# Reading a minibinder interface on a mycobacterial DUF222 protein

The target is a DUF222 domain-containing protein from Mycobacteriales, and the sequence used here may be just one domain of it. The surface the binder covers is mostly helical. Its middle is greasy: Tyr23, Ala24 and Ala27 on one stretch, Phe37, Ile38 and Leu41 on another. Around that lie charged residues, with Glu20 towards one side and Asp45, Lys49 and Arg52 towards the other. A small loop, Gly33 and Ser34, completes the site. Everything below, structures and outcomes alike, was computed, not measured in a laboratory.

Target sequence: MFAEADRLDGEARLLEEFAEDRYASSARLYTGGSSAFIRSLSVADDQLKEARALRTEACEYRRVAAFMAEQEQQASPGPARGDE

The binder is a 93-residue minibinder that meets this surface with two of its helices. In the starting model, helix 4 does most of the work: Tyr83 and Trp86 cover the greasy middle, Ala79 sits against Leu41 and Asp45, and Asp75 and Arg82 face the charged residues. Helix 2 reaches the loop through Glu28 and Gly31.

Starting binder sequence: SKKLKKMLKEVKAAPPSEKKKIMNDWLEEAGAGPGGPGDTIEEIEEEIALLEEDLEEIKDAKGDLSEEIFEDLKDKTQAIIRYFEWIVKKKAQ

Folding the sequences together gives this model.
Amino acid sequence: MFAEADRLDGEARLLEEFAEDRYASSARLYTGGSSAFIRSLSVADDQLKEARALRTEACEYRRVAAFMAEQEQQASPGPARGDE
Amino acid sequence: SKKLKKMLKEVKAAPPSEKKKIMNDWLEEAGAGPGGPGDTIEEIEEEIALLEEDLEEIKDAKGDLSEEIFEDLKDKTQAIIRYFEWIVKKKAQ
Repeated sequence: MFAEADRLDGEARLLEEFAEDRYASSARLYTGGSSAFIRSLSVADDQLKEARALRTEACEYRRVAAFMAEQEQQASPGPARGDE
Repeated sequence: SKKLKKMLKEVKAAPPSEKKKIMNDWLEEAGAGPGGPGDTIEEIEEEIALLEEDLEEIKDAKGDLSEEIFEDLKDKTQAIIRYFEWIVKKKAQ
């Protein structure tokens, strides 16, 4: 669960980096406002939308993992001490 | 904005073959806004606020637009806003 969340955050970080690189290259390569410029921005925005979805999913995995870890602690009160 | 309201009226009245051109002309103006080396963060943030108002007007106009036109206009306006937000972030570093 936590390892899955870390992988998803790693994928999101790569997409965020690609989108940032696209913003920087678009500002350099295209006339502002041109159709090519706006299309390039749309690609970066799609990458950022996907990254946000991955980050949200990772957050959900961490919530579930934390809940399961709490349940495990409550269910395992201490072996060998059962004489009490 | 007045320009957005005018554009939306023109798109609604135009034949289908002309709607995309009218929309793209507005987008070109919106995307040619501030963000150059000489523009201040405040100037860019003011433009972002105006574009966010325009985005809400686009959303309110959904029923007056075809699904294709609405989604394309909405997505491209959002992309411009996020680009300007990125510029503000870079200038603040």

Each variant below is compared with the parent sequence, meaning the best design so far.

1. Q: What happens to binding of the target when the binder carries Y83I?

A: Binding is predicted to deteriorate sharply, so the parent sequence stays as it was. The binder's Tyr83 packs against target residues Tyr23, Phe37 and Leu41. With isoleucine there, the model no longer places the binder reliably, so no new contacts can be read. Isoleucine is greasy but smaller and has no aromatic ring, which may leave this patch poorly filled.

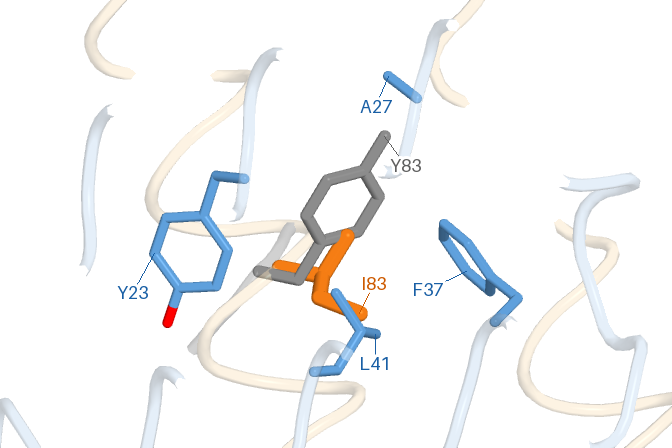
Y83I laid onto the earlier design's pose, with the old side chain in gray, the new one in orange and target residues Tyr23, Ala27, Phe37 and Leu41 in blue. Only one of the repeated predictions is pictured each time, with dashes for its possible hydrogen bonds; the description keeps to bonds found in a majority of the models.

2. Q: How does the Y83K substitution alter the interaction between the binder and the target?

A: The interaction is predicted to be greatly diminished, and the swap is dropped. The same tyrosine contacts are at stake, and again the modelled placement is too uncertain to interpret. Lysine brings a positive charge to a spot lined by target Phe37 and Leu41, probably a poor trade for an aromatic ring.

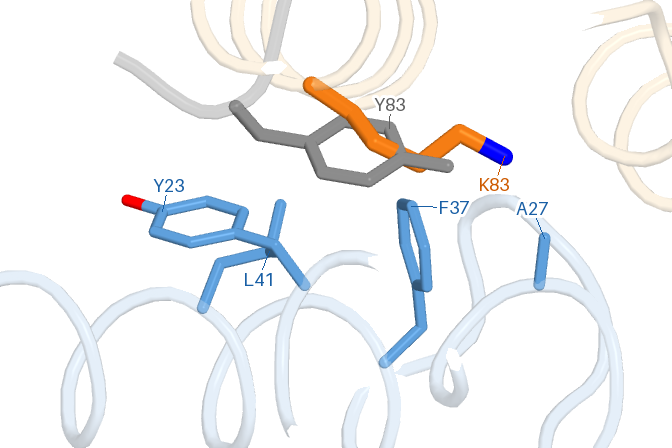
Y83K, shown with target residues Tyr23, Ala27, Phe37 and Leu41.

3. Q: Should I prioritize D75G/R82E when choosing which binders to make?

A: No, deprioritize it; predicted binding falls, and neither swap is kept. In the parent sequence, binder Asp75 forms a salt bridge with target Lys49, and binder Arg82 forms one with target Asp45. Gly75 has no side chain to replace the first. Glu82 gains a salt bridge with target Arg52 but now sits near Asp45, which is also negative. The lost charge pairing probably contributes, though the two swaps can't be separated.

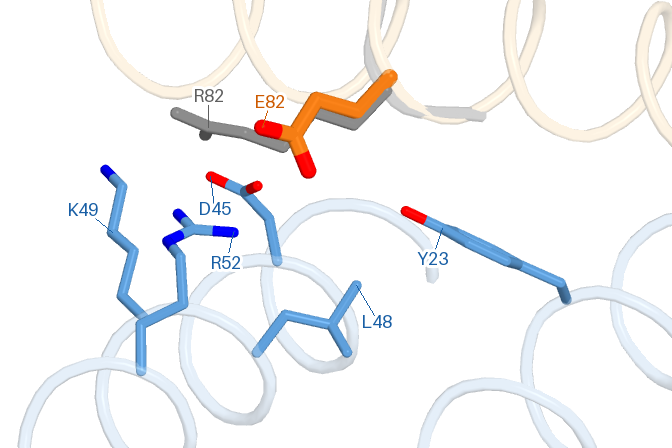
R82E from the D75G/R82E variant, shown with target residues Tyr23, Asp45, Leu48, Lys49 and Arg52.

4. Q: Does D75Y/Y83R make the binder–target association less stable?

A: Yes, the association is expected to become much less stable, and the parent sequence is unchanged. The swaps remove both the Asp75 salt bridge with target Lys49 and the Tyr83 packing, and the model offers no dependable new pose. Arginine, like lysine, puts a positive charge at the greasy patch, which may well be part of the problem. How much D75Y adds is unknown.

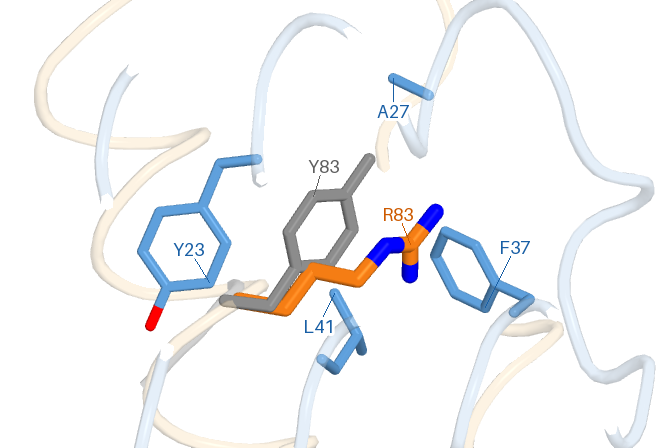
Y83R from the D75Y/Y83R variant, laid onto the earlier design's pose with target residues Tyr23, Ala27, Phe37 and Leu41.

5. Q: What happens to binding of the target when the binder carries Q78H?

A: Binding is predicted to improve, so Q78H joins the parent sequence. The original Gln78 only grazes target Asp45 and Lys49, whereas His78 makes a hydrogen bond to Asp45. In the same model, binder Arg82 loses its salt bridge with Asp45. The likely reading is that a histidine at this position is a good polar partner for the acidic Asp45, enough to outweigh that loss.

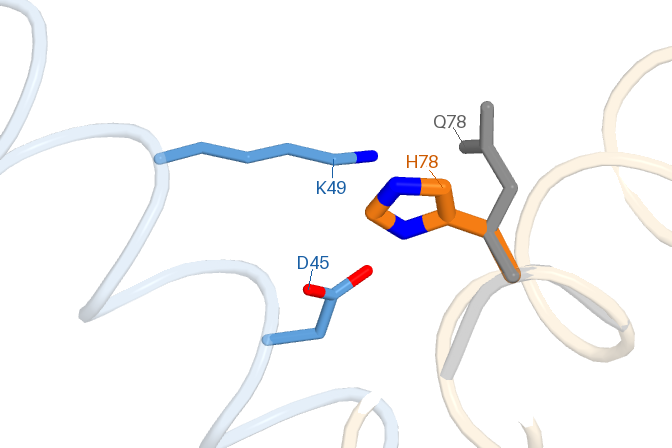
Q78H, shown with target residues Asp45 and Lys49.

6. Q: How does the A32P/I80M substitution alter the interaction between the binder and the target?

A: The interaction is predicted to be diminished, and both swaps are left out. Yet the contacts look richer: Pro32 packs against target Phe37 and pairs backbone to backbone with Gly33, where Ala32 had only brushed the loop. Met80 touches target Ile38 and Leu41 as lightly as Ile80 did. The contacts don't explain this result.

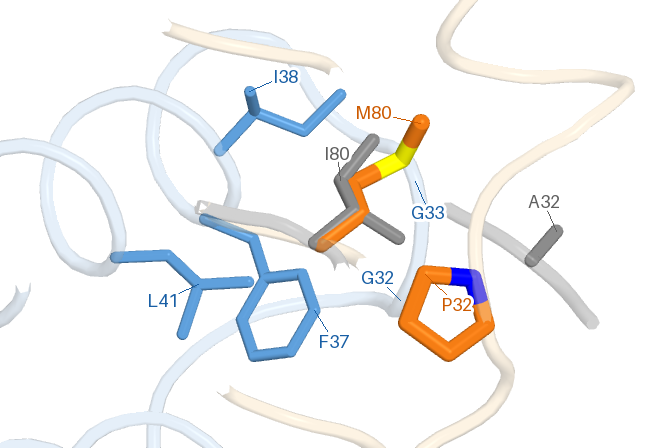
A32P/I80M, shown with target residues Gly32, Gly33, Phe37, Ile38 and Leu41.

7. Q: Should I prioritize K76Q/A79M when choosing which binders to make?

A: No, deprioritize it; predicted binding falls a long way, and the parent sequence stands. Binder Lys76 rests on target Ile38, and binder Ala79 fits against Leu41 and Asp45. With both changed, the pose can't be trusted. Methionine is much larger than alanine and may not fit where Ala79 did, but K76Q could share the blame.

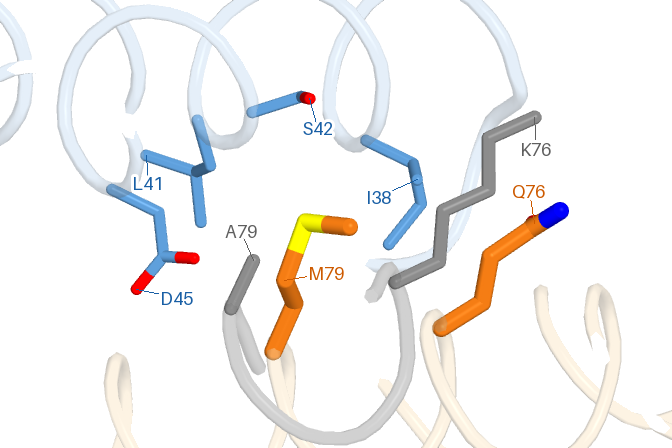
K76Q/A79M, shown with target residues Ile38, Leu41, Ser42 and Asp45.

8. Q: Does L27F/W86F make the binder–target association less stable?

A: Yes, the association is expected to become far less stable, so neither swap is carried forward. Binder Trp86 packs on target Glu20, Tyr23 and Ala24; Phe86 keeps the first two and loses Ala24. Phe27 adds only a light touch on Gly33 beside the one on Ile38. Phenylalanine's smaller ring probably covers less of the surface, though L27F may matter too.

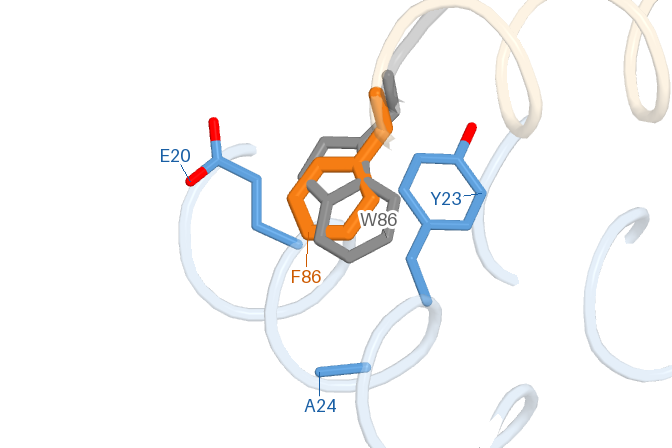
W86F from the L27F/W86F variant, shown with target residues Glu20, Tyr23 and Ala24.

9. Q: What happens to binding of the target when the binder carries A32R/K90M?

A: Binding is predicted to improve, and both swaps enter the parent sequence alongside Q78H. The contacts give little reason for it. Arg32 grazes target Gly32 and Gly33 just as Ala32 did, while Met90 gives up a salt bridge between Lys90 and target Glu20 and finds no lasting replacement. Which swap helps, or whether both do, stays open.

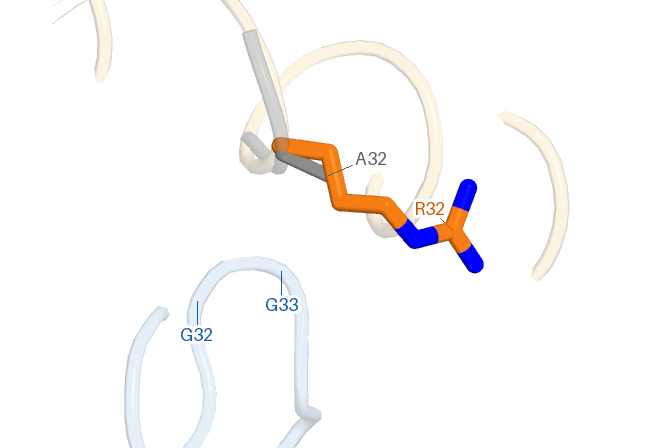
A32R from the A32R/K90M variant, shown with target residues Gly32 and Gly33.

10. Q: How does the H78T substitution alter the interaction between the binder and the target?

A: The interaction is predicted to be greatly diminished, and His78 stays. The hydrogen bond from binder His78 to target Asp45 disappears, leaving Thr78 with only a faint contact there. Threonine is polar but smaller, so it probably can't serve Asp45 as histidine does.

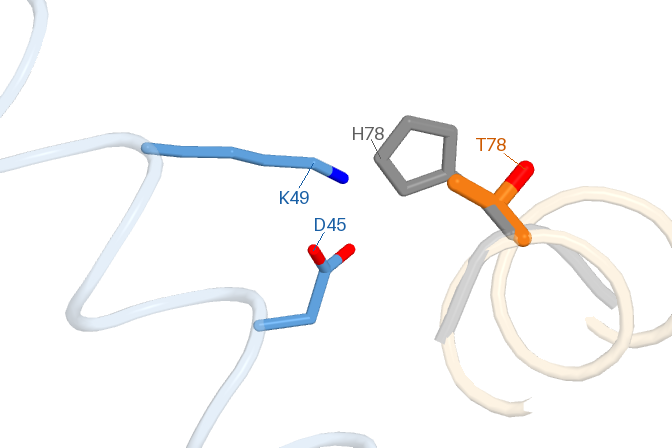
H78T, shown with target residues Asp45 and Lys49.

11. Q: Should I prioritize E28Q/W86F when choosing which binders to make?

A: No, deprioritize it; predicted binding drops heavily, and the parent sequence is kept. On paper little is lost: Gln28 still packs on target Gly33 and gains a hydrogen bond to Ser35, while Phe86 touches Glu20, Tyr23 and Ala24. The listed contacts therefore don't account for the drop. Phenylalanine's smaller size could be a factor, as could the loss of Glu28's charge.

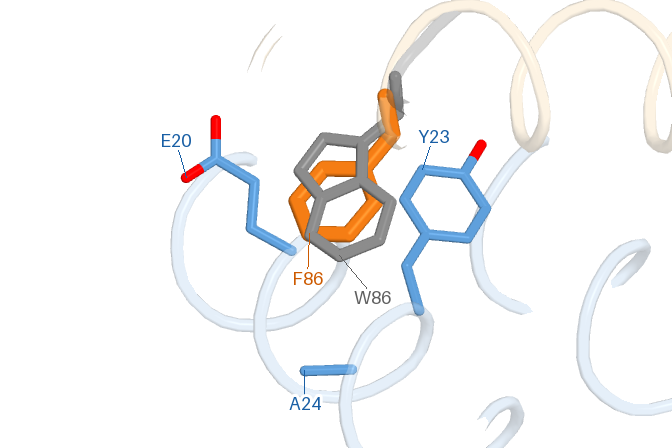
W86F from the E28Q/W86F variant, shown with target residues Glu20, Tyr23 and Ala24.

12. Q: Does G31D make the binder–target association less stable?

A: Yes, the association is expected to become less stable, so Gly31 remains. This happens despite new contacts: Asp31 hydrogen-bonds to the backbone of target Gly33 and packs on Phe37 and Ile38, and binder Glu28 now reaches Ser34. A likely cost is the negative charge held against two greasy residues.

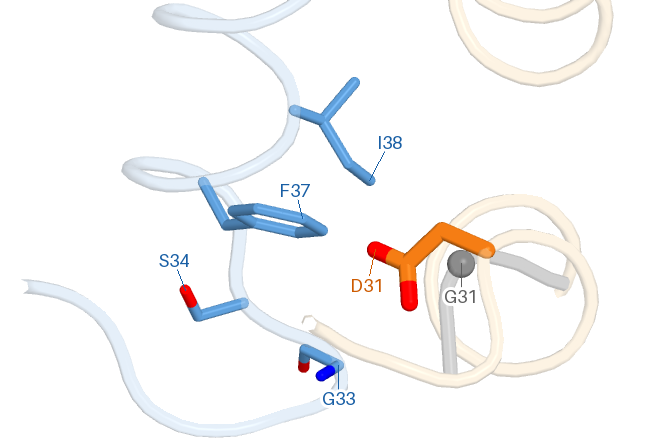
G31D, shown with target residues Gly33, Ser34, Phe37 and Ile38.

13. Q: What happens to binding of the target when the binder carries K89F?

A: Binding is predicted to deteriorate, and the swap is set aside. Binder Lys89 forms a salt bridge with target Glu20. Phe89 can't, and it settles on nothing else. Losing the positive charge opposite an acidic residue is the probable reason.

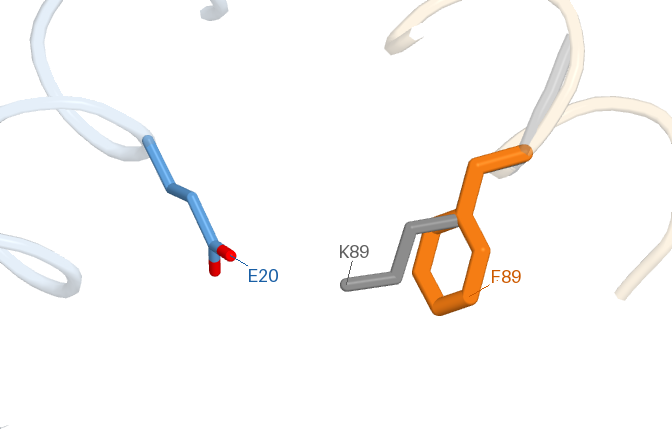
K89F, shown with target residue Glu20.

14. Q: How does the G31L substitution alter the interaction between the binder and the target?

A: The interaction is predicted to be enhanced, so G31L joins Q78H, A32R and K90M in the parent sequence. Gly31 had only skimmed the target. Leu31 packs on Gly33, Phe37, Ile38 and Leu41, and binder Glu28 gains packing on Ser34 and a hydrogen bond to the backbone of Ser35. An uncharged, greasy side chain probably suits this patch in a way aspartate doesn't.

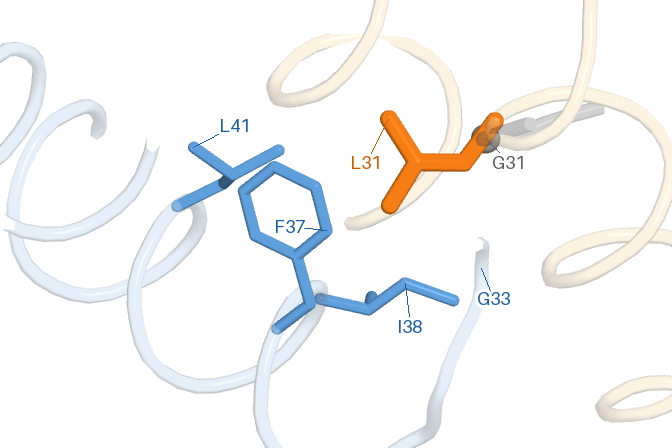
G31L, shown with target residues Gly33, Phe37, Ile38 and Leu41.

15. Q: Should I prioritize A79G when choosing which binders to make?

A: No, deprioritize it; predicted binding falls dramatically, and Ala79 stays. Alanine's small side chain packs on target Leu41 and Asp45. Glycine removes it, and the model loses any firm idea of how the binder sits. Even that small greasy contact seems to matter here.

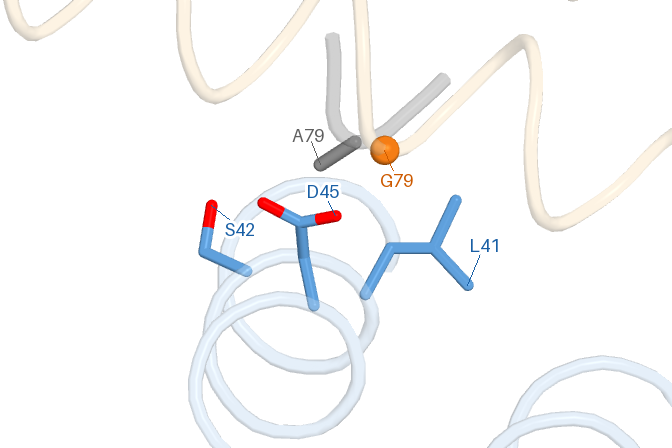
A79G, shown with target residues Leu41, Ser42 and Asp45.

16. Q: Does N24M make the binder–target association less stable?

A: No, predicted stability is about the same, and the parent sequence keeps Asn24. Met24 packs on target Ser35 and Ile38, where Asn24 only brushed Ser35. Meanwhile, binder Glu28 loses a hydrogen bond to Ser35. The gain and the loss may roughly cancel.

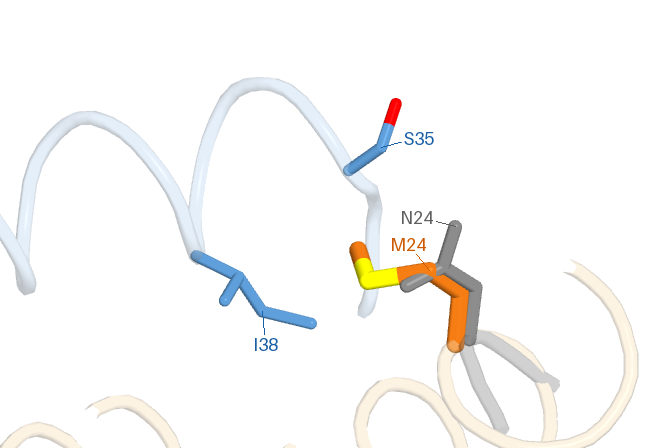
N24M, shown with target residues Ser35 and Ile38.

17. Q: What happens to binding of the target when the binder carries A79H/Y83F?

A: Binding is predicted to deteriorate severely, and neither swap is adopted. Ala79 and Tyr83 both sit on the greasy middle of the target, and with both altered no reliable pose emerges. Histidine is bulkier and more polar than alanine, which may be enough to upset the fit. Phe83 keeps the ring but loses the hydroxyl, and its own effect can't be isolated.

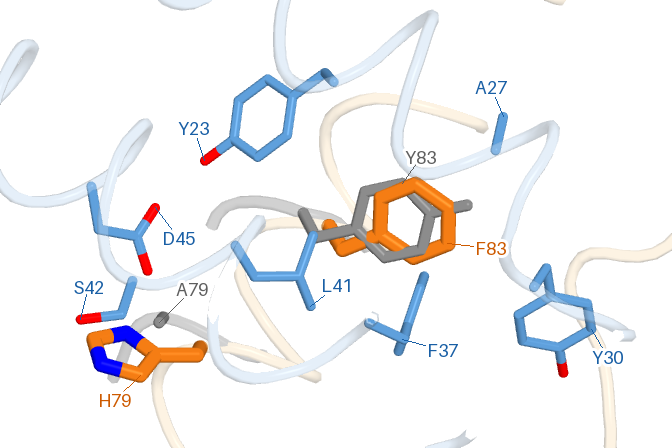
A79H/Y83F, shown with target residues Tyr23, Ala27, Tyr30, Phe37, Leu41, Ser42 and Asp45.

The best design overall carries Q78H, A32R, K90M and G31L. It is predicted to bind far better than the starting binder, with a confidently modelled interface.

Final binder sequence: SKKLKKMLKEVKAAPPSEKKKIMNDWLEEALRGPGGPGDTIEEIEEEIALLEEDLEEIKDAKGDLSEEIFEDLKDKTHAIIRYFEWIVKMKAQ

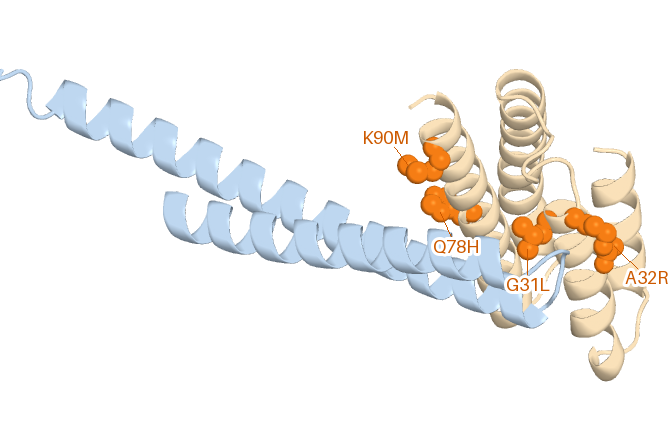
The whole final complex, with the target in pale blue, the binder in pale orange and the side chains that differ from the start as orange spheres.

What does this target want from a binder? The predictions favor a greasy, well-fitted center. Position 83 carries much of it. Tyrosine is the choice there, since isoleucine and lysine each fare far worse alone; arginine and phenylalanine also fail, but only alongside other swaps. Position 86 appears to want tryptophan, although phenylalanine was tried only in pairs. Position 79 favors alanine: glycine alone is costly, and the larger methionine and histidine do badly in combinations. Position 31 rewards leucine over glycine, while aspartate hurts.

Around that center, matched polarity helps. Histidine at 78 suits target Asp45 better than glutamine or threonine, and lysine at 89 suits Glu20 better than phenylalanine. Asp75 opposite Lys49 and Glu28 beside the loop and Ser35 look worth keeping, but neither was tested alone. Position 24 seems tolerant of change. The benefit of A32R/K90M belongs to the pair and remains unexplained.

The things to avoid are charge against Phe37 and its greasy neighbors, loss of the ring at 83, and any casual change at 79. Extra contacts are no guarantee either: G31D and A32P/I80M both gained some and were still predicted to bind less well.